# Designing a nanobody against a CENP-V/GFA domain protein

The target is a CENP-V/GFA domain-containing protein from Pseudomonadota, possibly a single domain of it: MKDIRLVGGCACGAVRYQCVAEPALVAHCHCRDCQRASGAAMSTVFAVPRATLHRSGQTRTYATRGDSGNPVLRHFCGECGSPLFSEVAILPELQFIRVASLDDPAKVSPTMHIYCHSAQPWGRPLDGLPQFAKMPG

The starting nanobody, numbered sequentially along its chain, is: EVQLVESGGGLVQAGGSLRLSCAASGFTGPVLGDGWYRQAPGKQRVVVASIFINGVKIYPDSVKGRFTISRDNAKNTVYLQMNSLKPEDTAVYYCAKLEFTGRRLIRHWGQGTQVTVSS

Predicted starting complex, target first:
Amino acid sequence: MKDIRLVGGCACGAVRYQCVAEPALVAHCHCRDCQRASGAAMSTVFAVPRATLHRSGQTRTYATRGDSGNPVLRHFCGECGSPLFSEVAILPELQFIRVASLDDPAKVSPTMHIYCHSAQPWGRPLDGLPQFAKMPG
Amino acid sequence: EVQLVESGGGLVQAGGSLRLSCAASGFTGPVLGDGWYRQAPGKQRVVVASIFINGVKIYPDSVKGRFTISRDNAKNTVYLQMNSLKPEDTAVYYCAKLEFTGRRLIRHWGQGTQVTVSS
Repeated sequence: MKDIRLVGGCACGAVRYQCVAEPALVAHCHCRDCQRASGAAMSTVFAVPRATLHRSGQTRTYATRGDSGNPVLRHFCGECGSPLFSEVAILPELQFIRVASLDDPAKVSPTMHIYCHSAQPWGRPLDGLPQFAKMPG
Repeated sequence: EVQLVESGGGLVQAGGSLRLSCAASGFTGPVLGDGWYRQAPGKQRVVVASIFINGVKIYPDSVKGRFTISRDNAKNTVYLQMNSLKPEDTAVYYCAKLEFTGRRLIRHWGQGTQVTVSS
């Protein structure tokens, strides 16, 4: 797969970003933290190398732990509230970005569902993609 | 239990090559990614190569073009080919694997292998 140009930002335009990369991970995340952070049944994210991300504007941050217990730093626009980025301490080389923040979200395609054990009954995946975290091992 | 065993380190002259191997066993869930990290004396451990479950490879600029990560899923082994080695590459090299156990993401580490590049 080749590098693609990805451009996006918050709803109000105060925070913008671009990168040229092949996304390392593109997934629907059903963990409780992602549900709360998105306000939806799950959050769709993609990951790129942190060094490839160029951005303008200031974000606000919130430090938390995800459902895995690993430290997470979430970035959102302080003006409009749009969630934009996450930094997961266990994956220091990656920047996670909300697919919904892309100008053209169709440029990326999720390939899996993760944390499906936490999926709500009314939000379960029906698309046939591989589901992880349904099994103890 | 999860076990990661590195091999292939040693002493080499500048401009030389080494190939590191990391044999792994004991995972209970899928491995979402493999990596090689290095730690020079007095410095933090930093990533030098990653390969993710979808095959995407990531390298910092300091090693891009010289280092290549690869994986043999049948042997449960990840490799690091290091070419055009420089004295600055001297470090203990660790392999790491990111396991998703169904509830947790866990990064497992090997014991490390010394790479020494003489000028």

Every structure and every change in binding here is a computational prediction, not a measurement.

1. We begin with F52V+R103V+L105N in the binder, which ranks far worse than the starting design. Originally, F52 in CDR2 rests against target A24, L25 and L94. In CDR3, R103 grazes the surface and the L105 backbone hydrogen-bonds to target N70. The variant cannot be placed reliably on the target. Shrinking an aromatic ring on a hydrophobic patch is a plausible cause, but the three substitutions are not separated. The starting design remains the incumbent, our best so far.

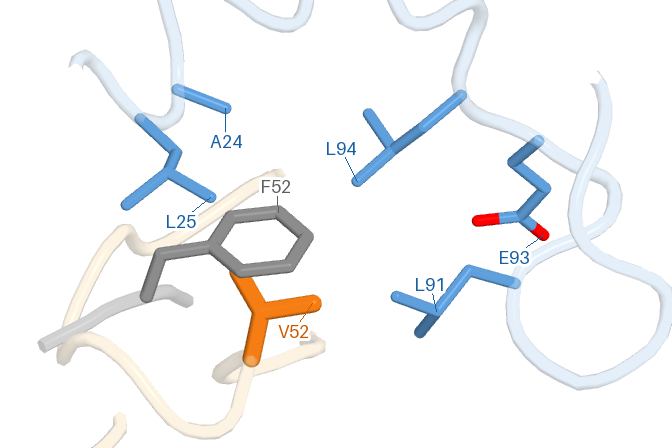
F52V is shown with target A24, L25, L91, E93 and L94, the old side chain in gray, the new in orange and the target residues in blue. In every panel, a dashed line is a polar contact in that particular model; the description keeps to bonds found in a majority of the models.

2. R104G ranks better and becomes the incumbent. The CDR3 arginine only brushes target S68, and the glycine lightly touches target S68 and Y115. Elsewhere, binder F52 trades target L25 for L91, and binder I58 gains contact with target E93. The long, charged side chain seems to contribute little, and glycine may let the loop settle more comfortably.

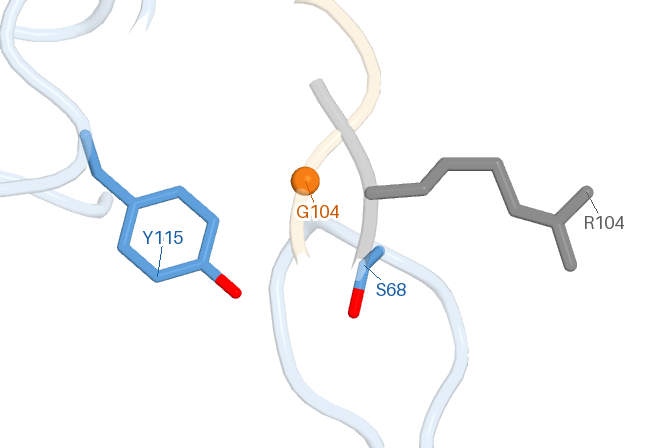
R104G is shown beside target S68 and Y115.

3. With F52W+G104H+R107A, predicted binding is greatly reduced, and no dependable complex emerges. In the incumbent, binder R107 lies against target I90 and hydrogen-bonds to its backbone, a bond an alanine side chain cannot make. The variant also enlarges the ring at binder position 52 and returns bulk to 104, so any of the three could be responsible.

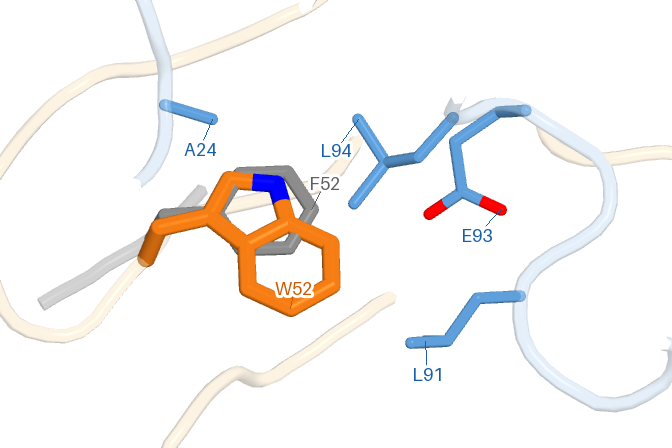
F52W appears with target A24, L91, E93 and L94.

4. F100W is predicted to be strongly deleterious. This CDR3 phenylalanine nestles among target I114, Y115, F132 and A133, whereas the tryptophan variant has no trustworthy binding geometry. Because this is a single substitution, we can infer that aromatic character is not enough here: the larger double ring probably does not fit.

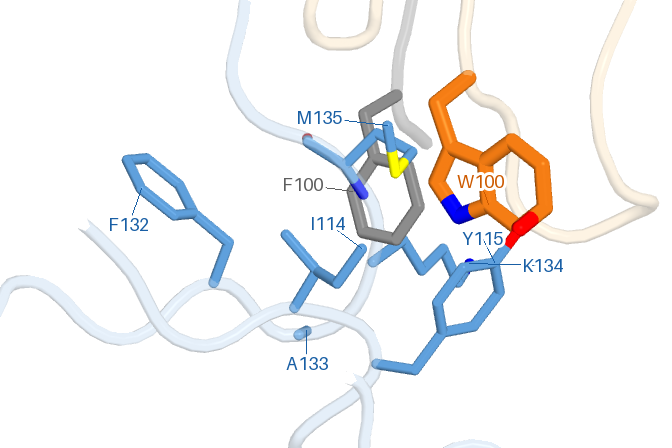
F100W is drawn among target I114, Y115, F132, A133, K134 and M135.

5. L105I+I106L ranks far below the incumbent. Before and after, binder residue 105 only skims target S68, N70, I90 and Y115, with isoleucine adding a faint touch on L91, and binder residue 106 skims target I90. These light contacts hardly explain the drop. However, binder F52 loses target L91 and binder F100 loses target A133, so altered side-chain branching may shift the wider fit.

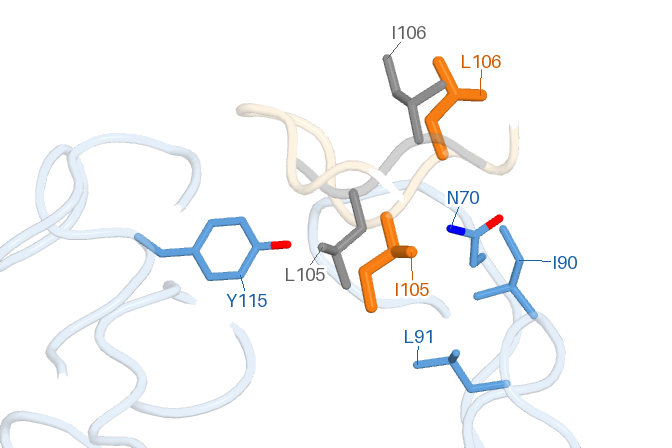
L105I+I106L is shown near target N70, I90, L91 and Y115.

6. F52P is computed to be highly unfavorable. The incumbent's ring covers target A24, L91, E93 and L94, and with proline the binder finds no convincing placement. Proline removes that broad surface and also constrains the backbone, either of which could undermine CDR2.

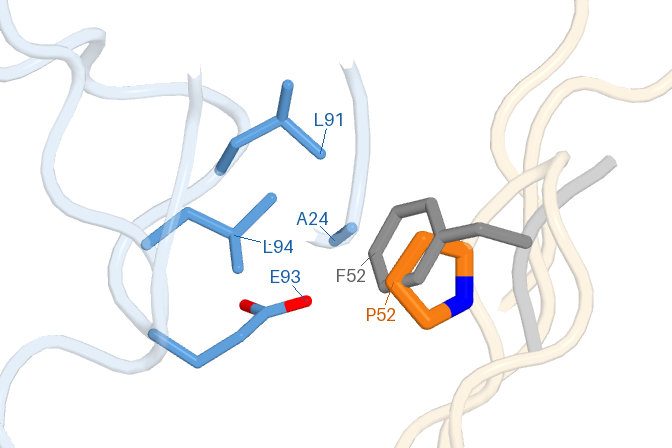
F52P appears beside target A24, L91, E93 and L94.

7. P30V+F52Y improves predicted binding and joins R104G in the incumbent. In CDR1, valine keeps proline's contact with target F132. Tyrosine keeps a six-membered ring on target A24 and L94, gaining L25 while leaving L91 and E93. The partners of target E93 also change: it gains a hydrogen bond from binder Y37 and a salt bridge from binder R107, and loses its bond to binder S50 and contact with binder I58. Binder L98 loses target I90. Better pairing of the target's acidic side chain may explain the gain, though neither substitution can be credited alone.

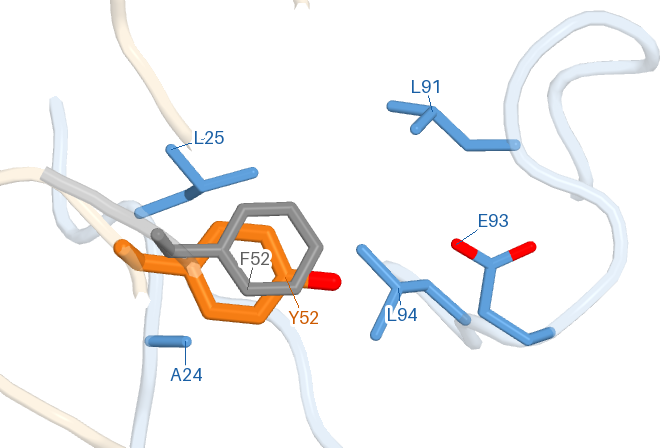
F52Y is shown with target A24, L25, L91, E93 and L94.

8. V56S+G102S+R103G ranks far worse than this new incumbent. At binder position 56, serine keeps valine's contact with target E22 but loses A24. Binder G102 has a backbone hydrogen bond to target H117, while serine instead lies against target K134 and M135. Binder position 103 stays marginal, and binder F100 loses target A133. A displaced CDR3 and reduced hydrophobic coverage may both contribute.

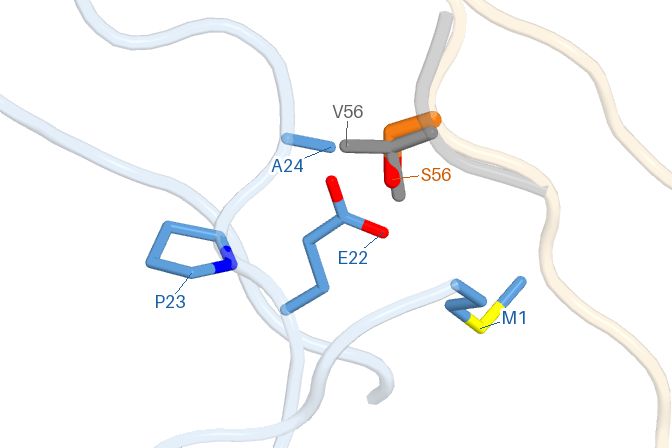
V56S is drawn beside target M1, E22, P23 and A24.

9. For I53M, predicted binding is reduced. The CDR2 isoleucine sits against target M112, but the more flexible methionine finds no lasting contact. Target E93 exchanges its bonds to binder Y37 and R107 for hydrogen bonds to binder S50 and Y52, and binder N54 gains one to the backbone of target A24. Those new bonds apparently do not make up for the lost packing and salt bridge.

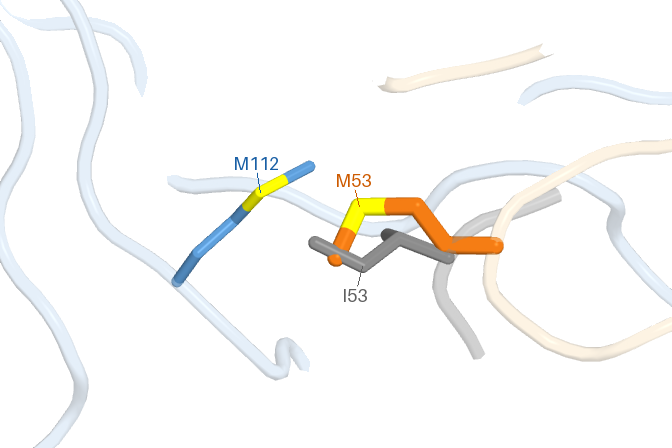
I53M is shown next to target M112.

10. V30P+D34S+I53M is computed to be unfavorable. Binder position 30 loses target F132, position 53 again loses target M112, and position 34 has no stable contact in either form. Binder L32 also leaves target M112, and binder Y37 and V47 lose interactions with target E93. That glutamate gains hydrogen bonds from binder S50 and Y52, as with I53M alone, so the methionine may account for much of the result.

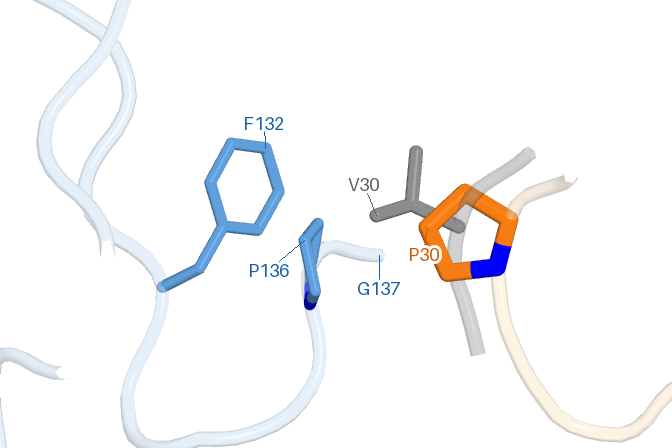
V30P appears with target F132, P136 and G137.

11. Y52N+V56T+G104V is predicted to be severely deleterious, and its bound arrangement is uncertain. In the incumbent, binder Y52 covers target A24, L25 and L94, while binder V56 meets target E22 and A24. Asparagine and threonine offer less nonpolar surface to this patch, and valine at binder position 104 may restrict CDR3. We cannot tell which matters most.

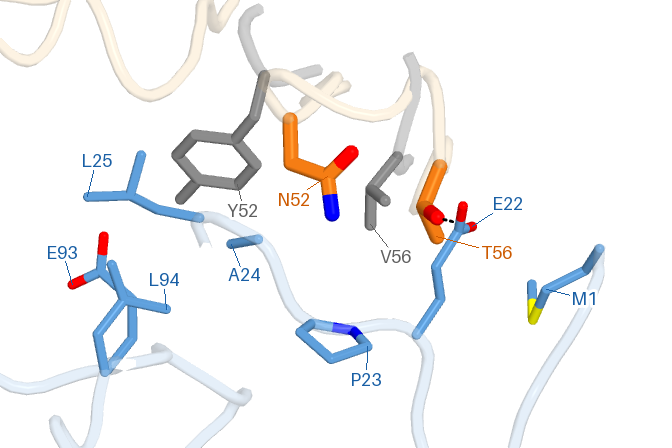
Y52N+V56T is shown with target M1, E22, P23, A24, L25, E93 and L94.

12. G102E ranks much worse. The binder's backbone hydrogen bond to target H117 disappears, and the glutamate only grazes target A133 and K134, forming no salt bridge with the lysine. Binder L32 gains target L25, while binder V47 loses target E93. In this sequence context, the loop seems unable to accommodate the side chain and keep its backbone bond.

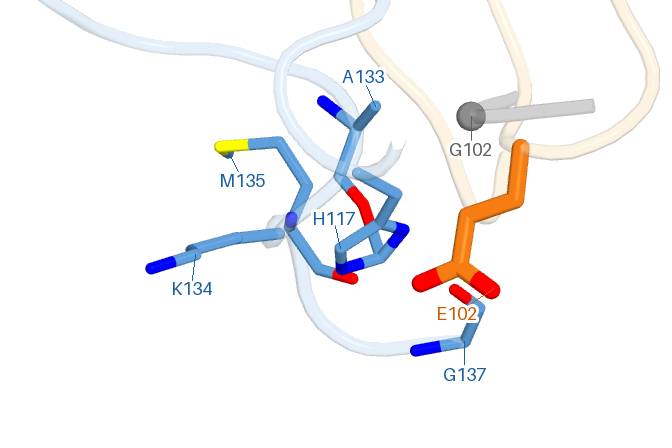
G102E is drawn with target H117, A133, K134, M135 and G137.

13. L98V+I106L sharply reduces predicted binding, leaving no reliable model of the complex. The incumbent's L98 in CDR3 reaches target L91, a hydrophobic contact that the shorter valine might miss. Binder I106 makes only slight contact with target I90, yet I106L also appears in variant 5, so we cannot assign the loss to L98V alone.

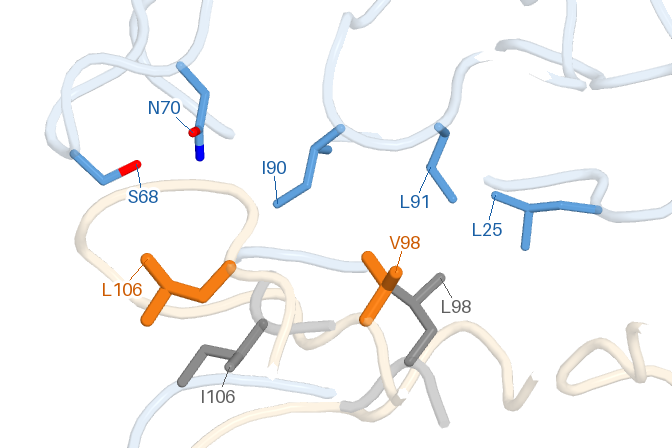
L98V+I106L appears with target L25, S68, N70, I90 and L91.

14. G33S+G102E is computed to be very unfavorable. Binder position 33 has no persistent target contact before or after, and binder E102 again gives up the bond to target H117, merely brushing K134. Binder Y52 and L98 gain contacts, but binder L32 loses target M112, and binder Y37 and V47 lose interactions with target E93. Serine at 33 evidently does not compensate for the glutamate.

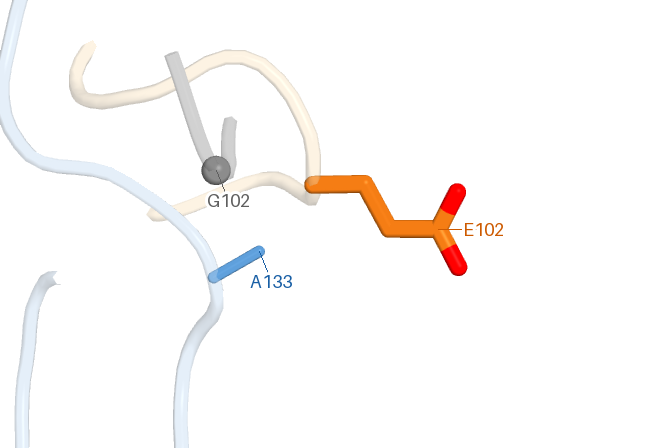
G102E is shown beside target A133.

15. N54S+G104R+L105V ranks far behind the incumbent and yields no credible docking arrangement. Before the substitutions, binder N54 hydrogen-bonds to the backbone of target P23, and the backbone of binder L105 bonds to target N70. Serine may be too short for the first bond, and a beta-branched valine may disturb the second. The variant also reverses the favorable R104G, giving us a third possible cause.

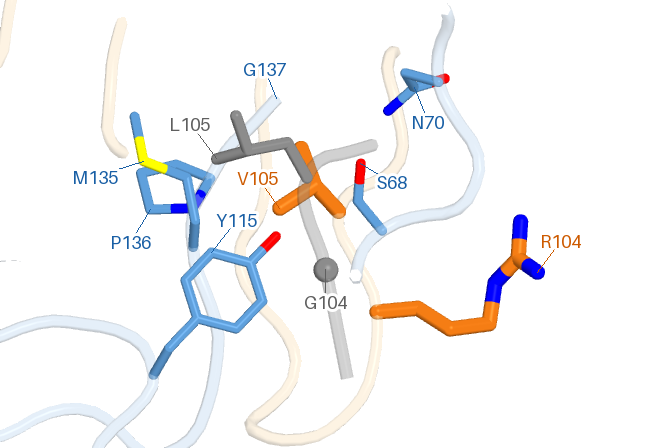
L105V+G104R is drawn with target S68, N70, Y115, M135, P136 and G137.

16. D34S+G102E+I106A is predicted to be beneficial, and all three substitutions enter the incumbent. This time binder E102 keeps the backbone hydrogen bond to target H117 and also rests against target A133. Binder position 34 still has no steady contact, and alanine at 106, like isoleucine, only skims target I90. Comparison with variant 12 shows that D34S, I106A or both make the difference. Perhaps a smaller side chain gives CDR3 room, or removing one negative charge helps the binder tolerate another; the contacts do not settle it.

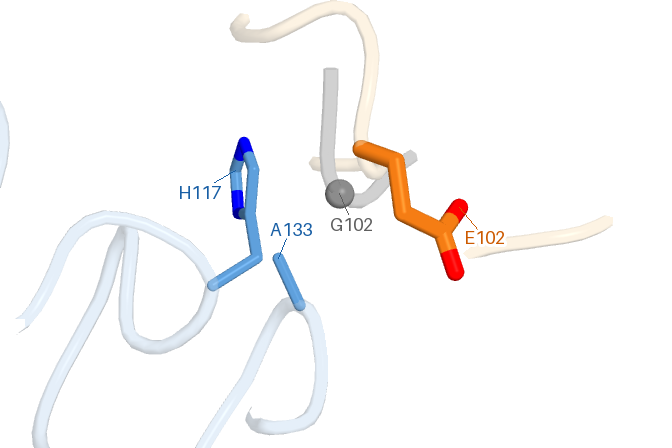
G102E is shown with target H117 and A133.

17. With G29N+V30P, predicted binding is heavily reduced. Binder position 29 has no stable contact either way, while proline at 30 leaves target F132 for P136. Binder L32 loses target M112, and binder Y37 loses both its hydrogen bond and its packing with target E93. New contacts from binder Y52 and L98 apparently do not compensate. Replacing a glycine and adding an adjacent proline may reshape CDR1.

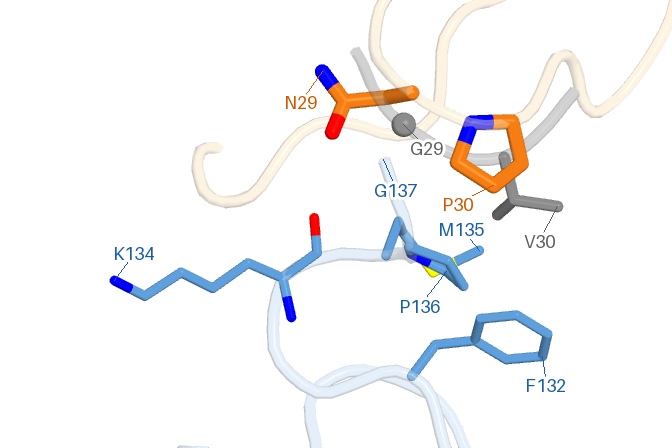
G29N+V30P appears with target F132, K134, M135, P136 and G137.

The best design overall is variant 16, which carries P30V+D34S+F52Y+G102E+R104G+I106A. It ranks far better than the start, and its interface is predicted with confidence. Its sequence is: EVQLVESGGGLVQAGGSLRLSCAASGFTGVVLGSGWYRQAPGKQRVVVASIYINGVKIYPDSVKGRFTISRDNAKNTVYLQMNSLKPEDTAVYYCAKLEFTERGLARHWGQGTQVTVSS

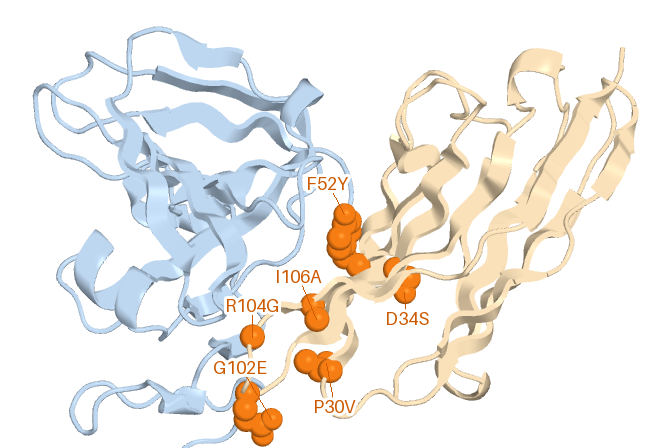
The whole final complex is shown with the target in pale blue, the binder in pale orange and the side chains that differ from the start as orange spheres.

So what does this target want from a binder? The predictions favor two aromatic anchors of moderate size: binder Y52 on target A24, L25 and L94, and binder F100 among target I114, Y115, F132 and A133. Aliphatic binder residues fill in around them, with V30 on target F132, L32 and I53 on target M112, V56 on target E22, I58 on target P49 and L98 on target L91.

The favored polar arrangement gives target E93 a hydrogen bond from the binder's framework Y37 and a salt bridge from binder R107, which also bonds to the backbone of target I90. Binder N54 bonds to the backbone of target P23, and the binder's own backbone at 102 and 105 bonds to target H117 and N70, respectively. Glycine is preferred to arginine at binder position 104, and glutamate at 102 is favored only in the company of S34 and A106, where the bond to target H117 survives.

In the binder, the predictions argue directly against proline at 52, methionine at 53 and tryptophan at 100. With less certainty, because the substitutions come in groups, they also discourage small residues or tryptophan at 52, a return to proline at 30, polar residues at 56, leucine at 106, and replacing L105 or R107.